# Nanobody substitutions against a Geobacillus DUF4277 domain-containing protein

The target was a DUF4277 domain-containing protein from Geobacillus.

Target sequence: MNVQVKKVYRNDYLNIISALFKKLGLPQLIDHLVPVDPQCQTRVSDAVQAIIYNLFDGRQALVHVERWAQEIDLEKLVRPGLHPSWLNDDALARHLDRLYGADIHKVISTCLIHIYRKEGLS

Starting nanobody (VHH), numbered sequentially along the chain: QVQLQESGGGLVQAGGSLRLSCKASGIAVSELPMTWYRQAPGKERELVALINLLGEIFTVDSVKGRFTISRDNVQNTVYLEMNNLKPEDTAVYYCNADDVETYHDYWGQGTQVTVSS

Predicted complex (target, then binder):
């Protein structure tokens, strides 16, 4: 099986998911709802995007997200200036804790209401 | 090159109204999320309203029902209609565009809104 062929196909797929995620304004909504210290190298939306794209790219454990991020075009998928080493297990755990402590149901419902209204599913 | 120019700020009495404009060039306001932020003295910049490529809007709870974001694709301009203004709305208001194709975040210079009691 040609691993390179599978990776190229999934990269194109991830680019579409990423473009839609961003054009819907979801990173801005997430970071508004779950703000972090401006001195942090990453934001909650960085972690959320990395986790989502990692899930769509394959069955990788969250503990290996940093290694996965070194193998894909992270700056294109998430944002310019984002280094894969900043998505280490500790950073991801801290961002997930922030998301969990910010009433994760409110964050999810706000994003879903935003998307739901546009798709006409109400 | 992308440029955002805000206008329409000024001094207004509480209960009054203002309409902010953000004229864009180098990008199409219809194709990416456009956002209004504001920053009061000594505070961090905060999101006020967002409109995405599909025309969906989000407004923060503190201004919901009072502020409305909209856009005019022909004039390539985004608006923030601000009604029933309160002194706590006093801030510099910034227009922001996230250009997905260049992966750059663009900001205007800001326009001052001052609401007197």
């Amino acid at each position: 099986m040609n691993v390179q062929v599978k990776k190229v196909y999934r990269n194109d797929y991830l680019n579409i998911i990423s473009a839609l995620f961003k054009k819907l304004g979801l990173p801005q909504l997430i970071d508004h709802l779950v703000p972090v210290d401006p001195q942090c190298q990453t934001r909650v939306s960085d972690a959320v995007q990395a986790i989502i794209y990692n899930l769509f790219d394959g069955r990788q454990a969250l503990v290996h997200v940093e290694r996965w991020a070194q193998e894909i075009d992270l700056e294109k998928l998430v944002r310019p200036g984002l280094h894969p080493s900043w998505l280490n297990d500790d950073a991801l755990a801290r961002h997930l804790d922030r998301l969990y402590g910010a009433d994760i149901h409110k964050v999810i419902s706000t994003c879903l209401i935003h998307i739901y209204r546009k798709e006409g599913l109400s | 090159q992308v440029q955002l120019q805000e206008s329409g700020g000024g001094l207004v009495q509480a209960g009054g109204s203002l309409r902010l404009s953000c004229k864009a060039s180098g990008i199409a306001v219809s194709e990416l999320p456009m956002t209004w932020y504001r920053q009061a003295p000594g505070k961090e910049r905060e999101l006020v309203a967002l409109i995405n490529l599909l025309g969906e809007i989000f407004t923060v709870d503190s201004v919901k029902g009072r502020f409305t974001i909209s856009r005019d694709n022909v004039q390539n301009t985004v608006y923030l209609e601000m009604n029933n203004l309160k002194p706590e709305d006093t801030a510099v208001y910034y227009c922001n565009a996230d250009d997905v194709e260049t992966y750059h975040d663009y900001w205007g210079q800001g326009t001052q809104v001052t609401v007197s009691s």

All structures and binding effects described here came from calculation, and none was measured in an experiment.

## The three CDR loops

E31Q+Y103F gave a predicted loss against the starting nanobody, which served as the first template. In CDR1, Glu31 had only grazed the target's Lys23, while Tyr103 in CDR3 had packed against the target's Lys76 and Pro80. The variant removed a negative charge from one and a hydroxyl from the other. It could not be placed reliably on the target, leaving no new contacts to explain the loss.

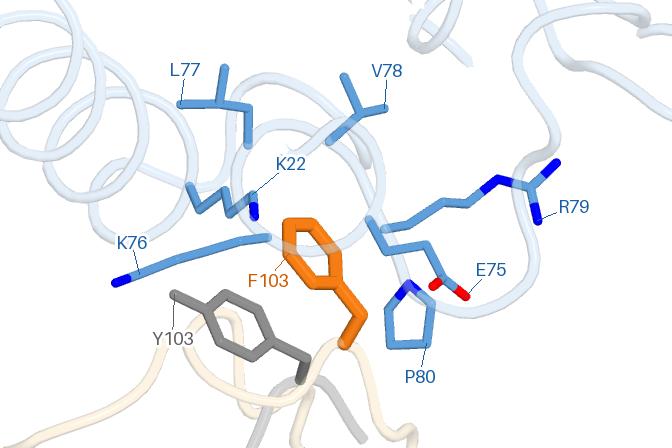
Y103F laid onto the template's pose near the target's Glu75, Lys76 and Pro80, with the old side chain in gray, the new one in orange and target residues in blue. In every panel, a dashed line is a polar contact in that particular model; the text follows the consensus of the predictions, so the two can differ.

For N52D+L54I+Y103K, the predicted effect was negative. In the template's CDR2, Asn52 hydrogen-bonded to the backbone of the target's Leu24, and Leu54 lay against the target's Leu24 and Lys118. Aspartate lacks the amide that lets asparagine donate a hydrogen bond, isoleucine branches closer to the backbone, and lysine brought positive charge toward the target's Lys76. Any of these could have hurt, but the binding geometry was too uncertain to tell.

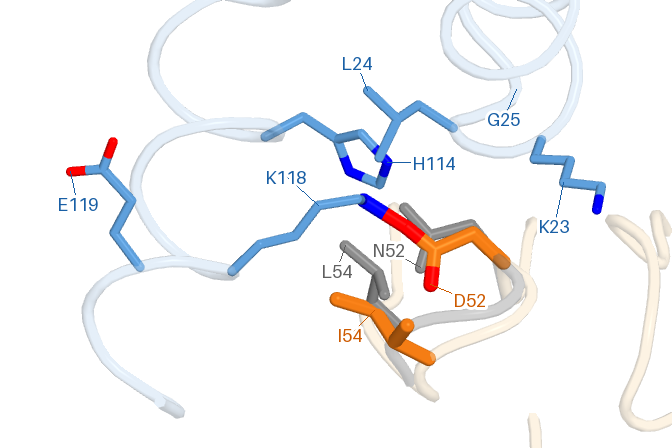
N52D and L54I near the target's Lys23, Leu24, His114 and Lys118.

L54P+E56W+Y103G was expected to be a weaker binder than the template. Glu56 in CDR2 had rested on the target's His114 and hydrogen-bonded to the backbone of its Lys118. Tryptophan put a bulky ring there, proline constrained the same loop, and glycine removed the CDR3 side chain that met the target's Lys76 and Pro80. No dependable complex emerged, and the original template stayed.

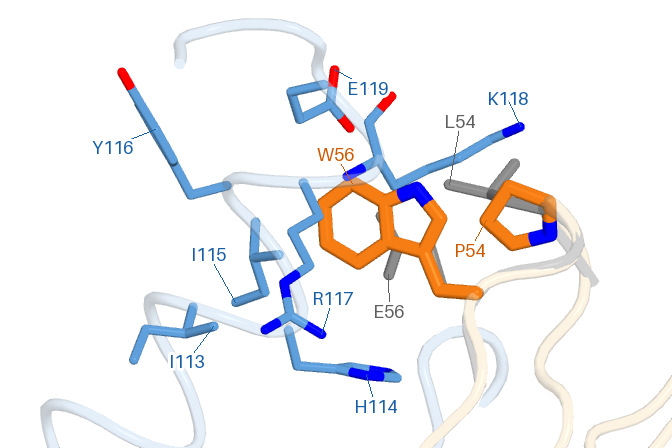
E56W and L54P laid onto the template's pose beside the target's stretch from Ile113 to Glu119.

## CDR2 between the target's Lys23 and His114

E56S alone gave a predicted gain and became the template. Ser56 still packed on the target's His114, but its hydrogen bond went to that residue's backbone, replacing the bond from Glu56 to the target's Lys118 backbone. The binder's Asn52 also came into contact with His114. A short, neutral side chain may have let CDR2 settle more closely against this helix than the long, charged glutamate had allowed.

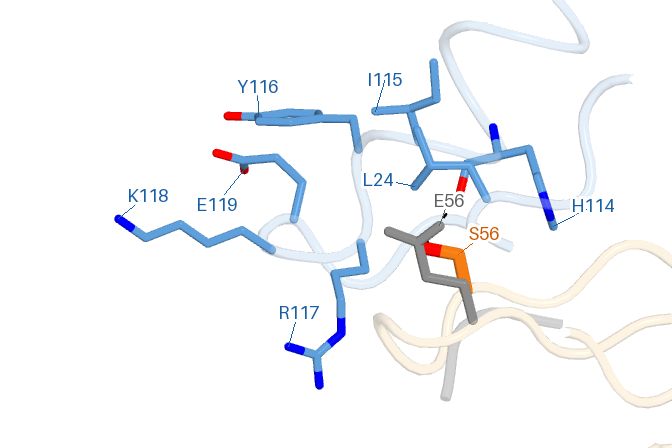
E56S beside the target's His114, Arg117 and Lys118.

S56A+Y103M was computed to be strongly unfavorable. Alanine removed the hydroxyl available for bonding to the target's His114 backbone, while methionine replaced the ring lying against its Lys76 and Pro80 with a flexible chain. The model found no convincing placement for the variant, so the loss could not be assigned to either site. Ser56 and Tyr103 were retained.

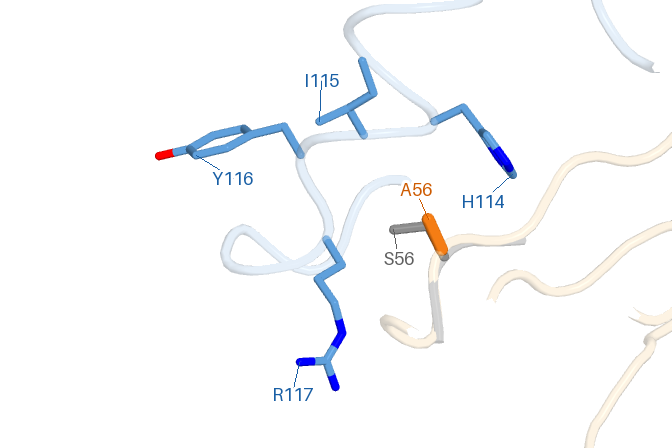
S56A laid onto the template's pose near the target's His114, Ile115, Tyr116 and Arg117.

With L53V+I57T, both in CDR2, the predicted effect was positive, and the pair entered the template. Val53 kept the backbone-to-backbone hydrogen bond and packing that Leu53 had made with the target's Lys23, but no longer reached its Leu24. Thr57, like the isoleucine before it, only brushed the target's His114. Elsewhere, the binder's framework residue Asp61 gained a salt bridge to the target's Lys106, and Val100 in CDR3 lost contact with the target's Ala19. The smaller side chains may have allowed a small shift in seating, although neither was tested separately.

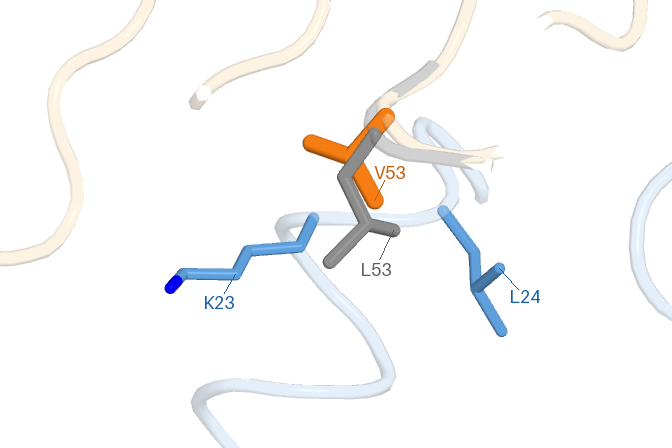
L53V next to the target's Lys23 and Leu24.

P33V+L54Y+S56G produced no clear predicted change, so the template stood. In CDR1, Val33 covered the target's Lys23 and Gly25 as proline had. The binder's Leu54, which now touched the target's Leu24 and Arg117 and made a backbone hydrogen bond to the latter, gave way to a tyrosine lying across Leu20, Lys23 and Leu24. Gly56 made only glancing contact with the target's His114 and Arg117, and the binder's Asn52 lost its bond to the His114 backbone. New aromatic packing may have offset these losses. Serine at position 56 was evidently dispensable in this combination.

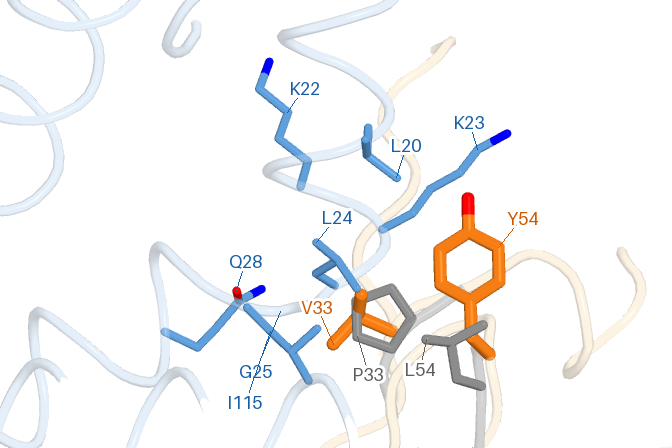
L54Y and P33V near the target's Leu20, Lys23, Leu24 and Gly25.

## The surface around the target's Gly25 and His32

N52W+F58G+Y103L brought a large predicted loss. The template's Asn52 hydrogen-bonded to both Leu24 and His114 of the target, and Phe58 in CDR2 spread across the target's Leu29, His32, Thr110 and His114. The variant put a large ring at the compact polar site, stripped the ring from the broad packing site, and replaced the tyrosine touching the target's Lys76. Crowding and lost packing were both plausible, but no trustworthy pose was available to confirm either.

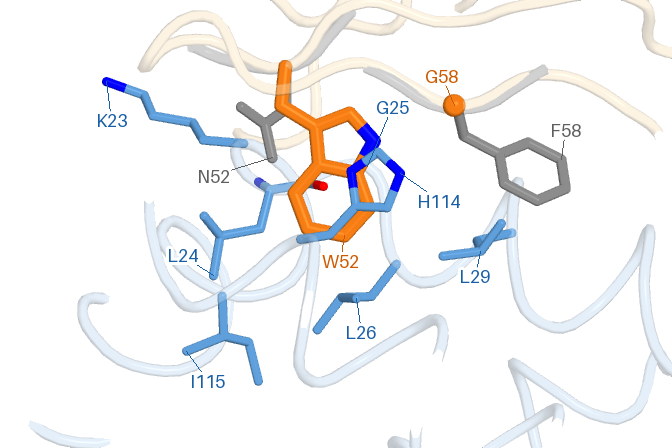
N52W and F58G laid onto the template's pose near the target's Leu24, Gly25, Leu29 and His114.

E31F+F58Y+Y103F was expected to be a much weaker binder. It placed a hydrophobic ring where Glu31 had skimmed the target's Lys23, added a hydroxyl to Phe58, and removed one from Tyr103. An extra hydroxyl could be costly against the target's Leu29 and its neighbors if it found no bonding partner. That remained a guess, since three positions changed and the variant's orientation was unresolved.

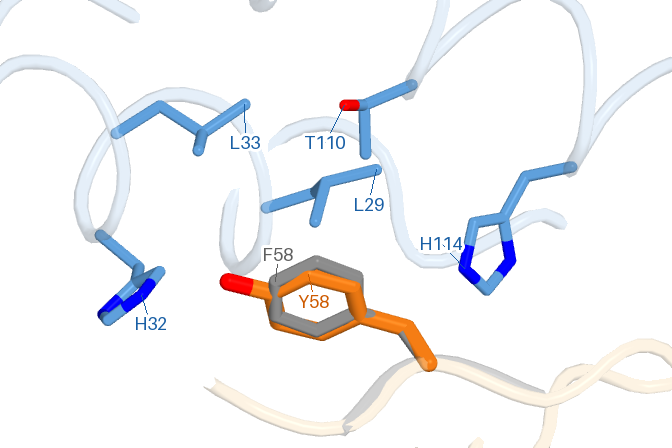
F58Y laid onto the template's pose among the target's Leu29, His32, Leu33, Thr110 and His114.

P33V by itself was computed to be roughly neutral and was not adopted. Valine and proline are both small and nonpolar, and both packed on the target's Lys23 and Gly25. The binder's Tyr103 picked up contact with the target's Pro80, while Asn52 lost its bond to the target's His114 backbone and Leu54 stopped packing on the target's Arg117. Position 33 appeared to accept either residue.

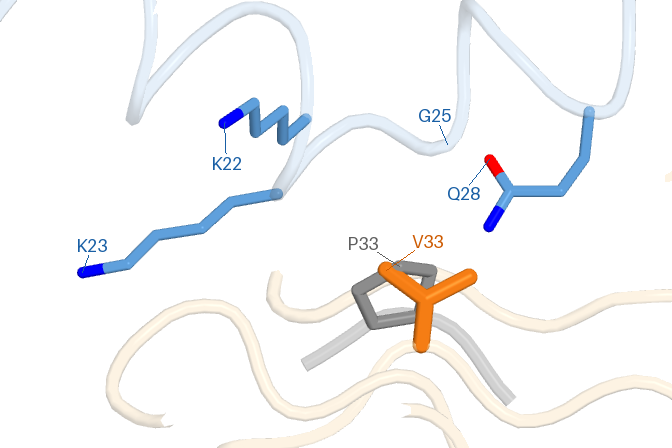
P33V facing the target's Lys22, Lys23, Gly25 and Gln28.

The predicted effect of L50F+F58M was strongly negative. Leu50 in CDR2 had sat against the target's Gly25 and Gln28, where a phenylalanine might not have had room. Methionine kept position 58 hydrophobic but gave up the flat ring that covered the target's Leu29, His32, Thr110 and His114. The variant had no well-defined binding mode, and the two effects could not be separated.

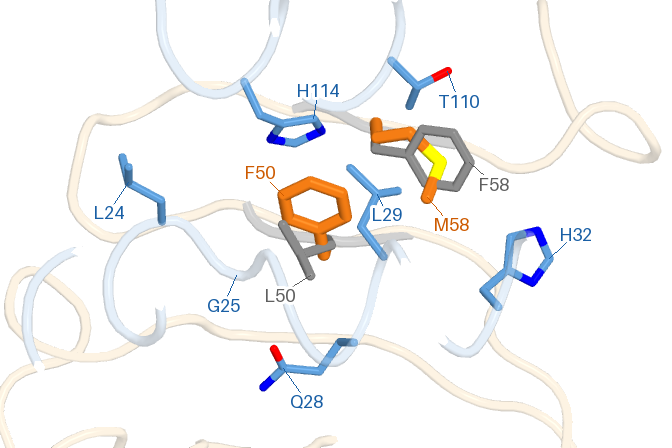
F58M and L50F laid onto the template's pose near the target's Gly25, Gln28, Leu29 and His32.

E31D+P33V left predicted binding about where it was, and the template was kept. The shorter Asp31 no longer made even the faint contact with the target's Lys23, while Val33 again matched proline's packing on Lys23 and Gly25. The binder's Leu54 traded its contacts with the target's Arg117 for a backbone hydrogen bond to Lys118. Val100 regained the target's Ala19, and Asn52 lost its bond to the target's His114 backbone. The marginal contact at position 31 seemed to contribute little.

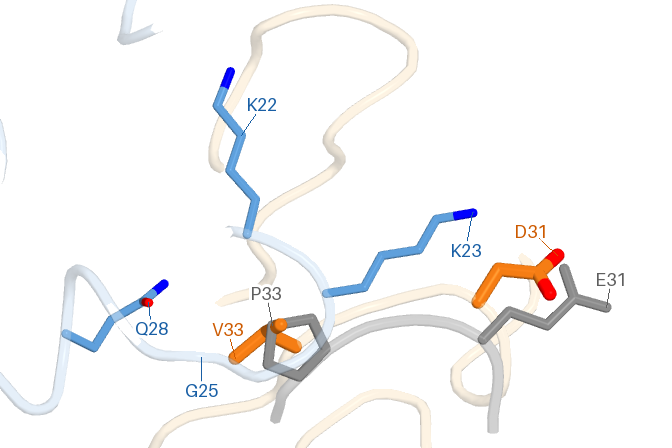
P33V and E31D near the target's Lys22, Lys23, Gly25 and Gln28.

## CDR3 and the CDR2 hairpin

P33V+L54F+Y103Q was computed to be favorable and became the template. Val33 preserved the packing on the target's Lys23 and Gly25. Phe54 lay across the target's Leu20, Lys23 and Leu24 and kept the backbone hydrogen bond to its Arg117. In CDR3, where tyrosine had been packing only on the target's Lys76, Gln103 touched Lys76 and Pro80 and hydrogen-bonded to the Glu75 backbone. The binder's Asn52 lost its bond to the target's His114 backbone. Since P33V had been neutral alone, the gain probably came from the ring on a nonpolar patch, the amide beside an accessible backbone, or both.

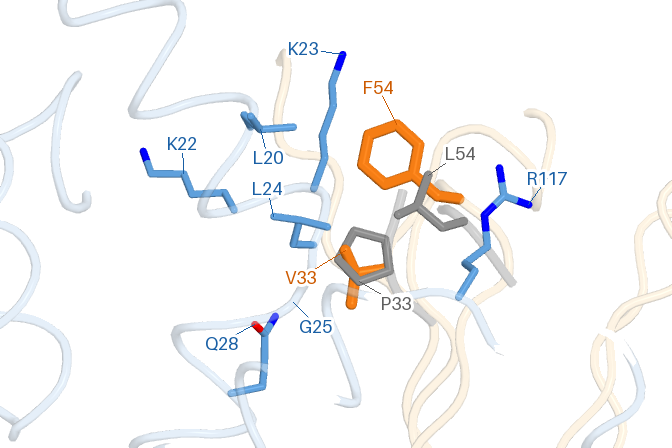
L54F and P33V near the target's Leu20, Lys23, Leu24, Gly25 and Arg117.

T102I caused a large predicted loss. Thr102 in CDR3 had no persistent contact with the target, and isoleucine only just reached the target's Pro80. Farther away, the binder's Ser56 moved its hydrogen bond from the target's His114 backbone to that of Arg117, and the salt bridge from Asp61 to the target's Lys106 disappeared. The local contacts did not explain so large an effect. Threonine, which was retained, may have helped shape the loop and thereby the seating of the whole nanobody.

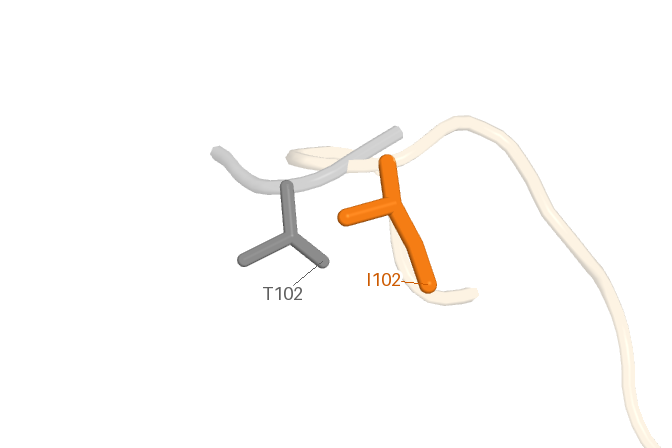
T102I in close-up, with no target residue near enough to be drawn.

V33P+L50R+N52D was expected to bind far more weakly than the template. Proline had already been tolerated at position 33, which made the two new charges the likelier cause. Arginine replaced the leucine resting on the target's Gln28, and aspartate replaced the asparagine that hydrogen-bonded to the target's Leu24 backbone and His114. Burying charges without suitable partners is generally costly, though the variant could not be positioned well enough to show this.

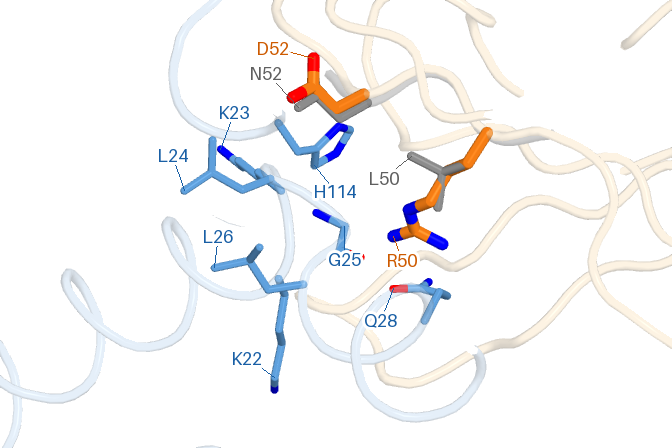
N52D and L50R laid onto the template's pose near the target's Leu24, Gly25, Gln28 and His114.

For F58L alone, the predicted effect was strongly negative. The template's Phe58 packed on the target's Leu29, His32 and Thr110, whereas leucine held on to Leu29 only. This variant isolated position 58 and suggested that hydrophobicity was insufficient there: the site seemed to need the reach and flat face of the ring. The earlier losses involving glycine, tyrosine and methionine were consistent with a specific preference for phenylalanine.

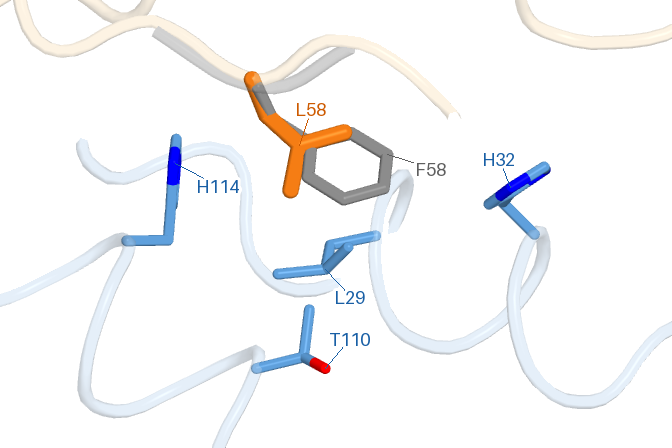
F58L beside the target's Leu29, His32, Thr110 and His114.

G55N made no appreciable predicted difference and was not carried forward. Gly55 in the CDR2 turn had no lasting target contact, and asparagine merely skimmed the target's Glu119. The binder's Ser56 gained a hydrogen bond to the target's His114, and Gln103 gained one to the target's Lys76 backbone. These additions brought no net benefit, a reminder that extra modelled bonds need not mean stronger predicted binding.

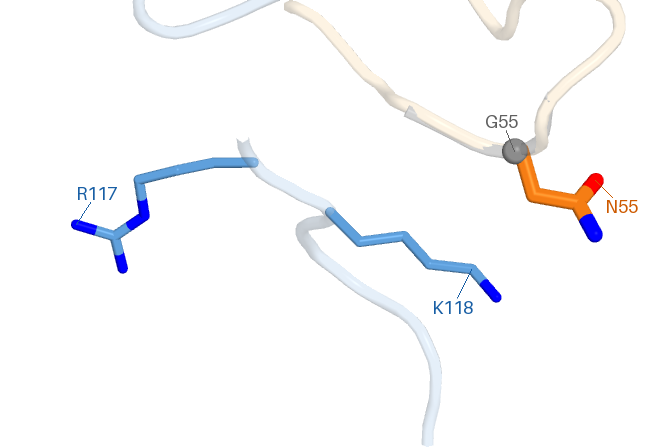
G55N near the target's Arg117 and Lys118.

## The whole interface

The best design carried P33V+L53V+L54F+E56S+I57T+Y103Q. It was expected to be a much stronger binder than the starting nanobody, and its modelled interface was of moderate confidence.

Final sequence: QVQLQESGGGLVQAGGSLRLSCKASGIAVSELVMTWYRQAPGKERELVALINVFGSTFTVDSVKGRFTISRDNVQNTVYLEMNNLKPEDTAVYYCNADDVETQHDYWGQGTQVTVSS

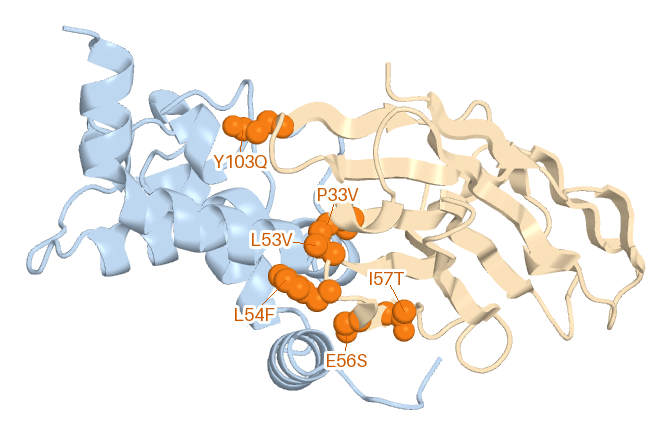
The final complex, with the target in pale blue, the binder in pale orange and the side chains that differ from the start as orange spheres.

The predictions favored an interface centered on CDR2. The clearest requirements were phenylalanine at binder position 58, against the target's Leu29, His32 and Thr110, and a small neutral residue at 56, where serine improved on glutamate beside the target's His114. Asn52, bonded to the target's Leu24 and His114, and Leu50, on its Gln28, appeared worth keeping, although they were only ever replaced in combinations. Val53 with Thr57, and Phe54 with Gln103, were favored as parts of groups. These supplied compact side chains in CDR2, a ring over the target's Leu20 and Leu24, and an amide for its Glu75 backbone. Position 33 accepted proline or valine.

Around this center, the binder's Asp61 and Glu101 formed modelled salt bridges with the target's Lys106 and Lys23, and Asp98 hydrogen-bonded to the target's Gln28, though none of these was varied. The predictions argued against replacing Phe58 or putting isoleucine at position 102 and, less directly, against adding bulk or charge at positions 50 and 52.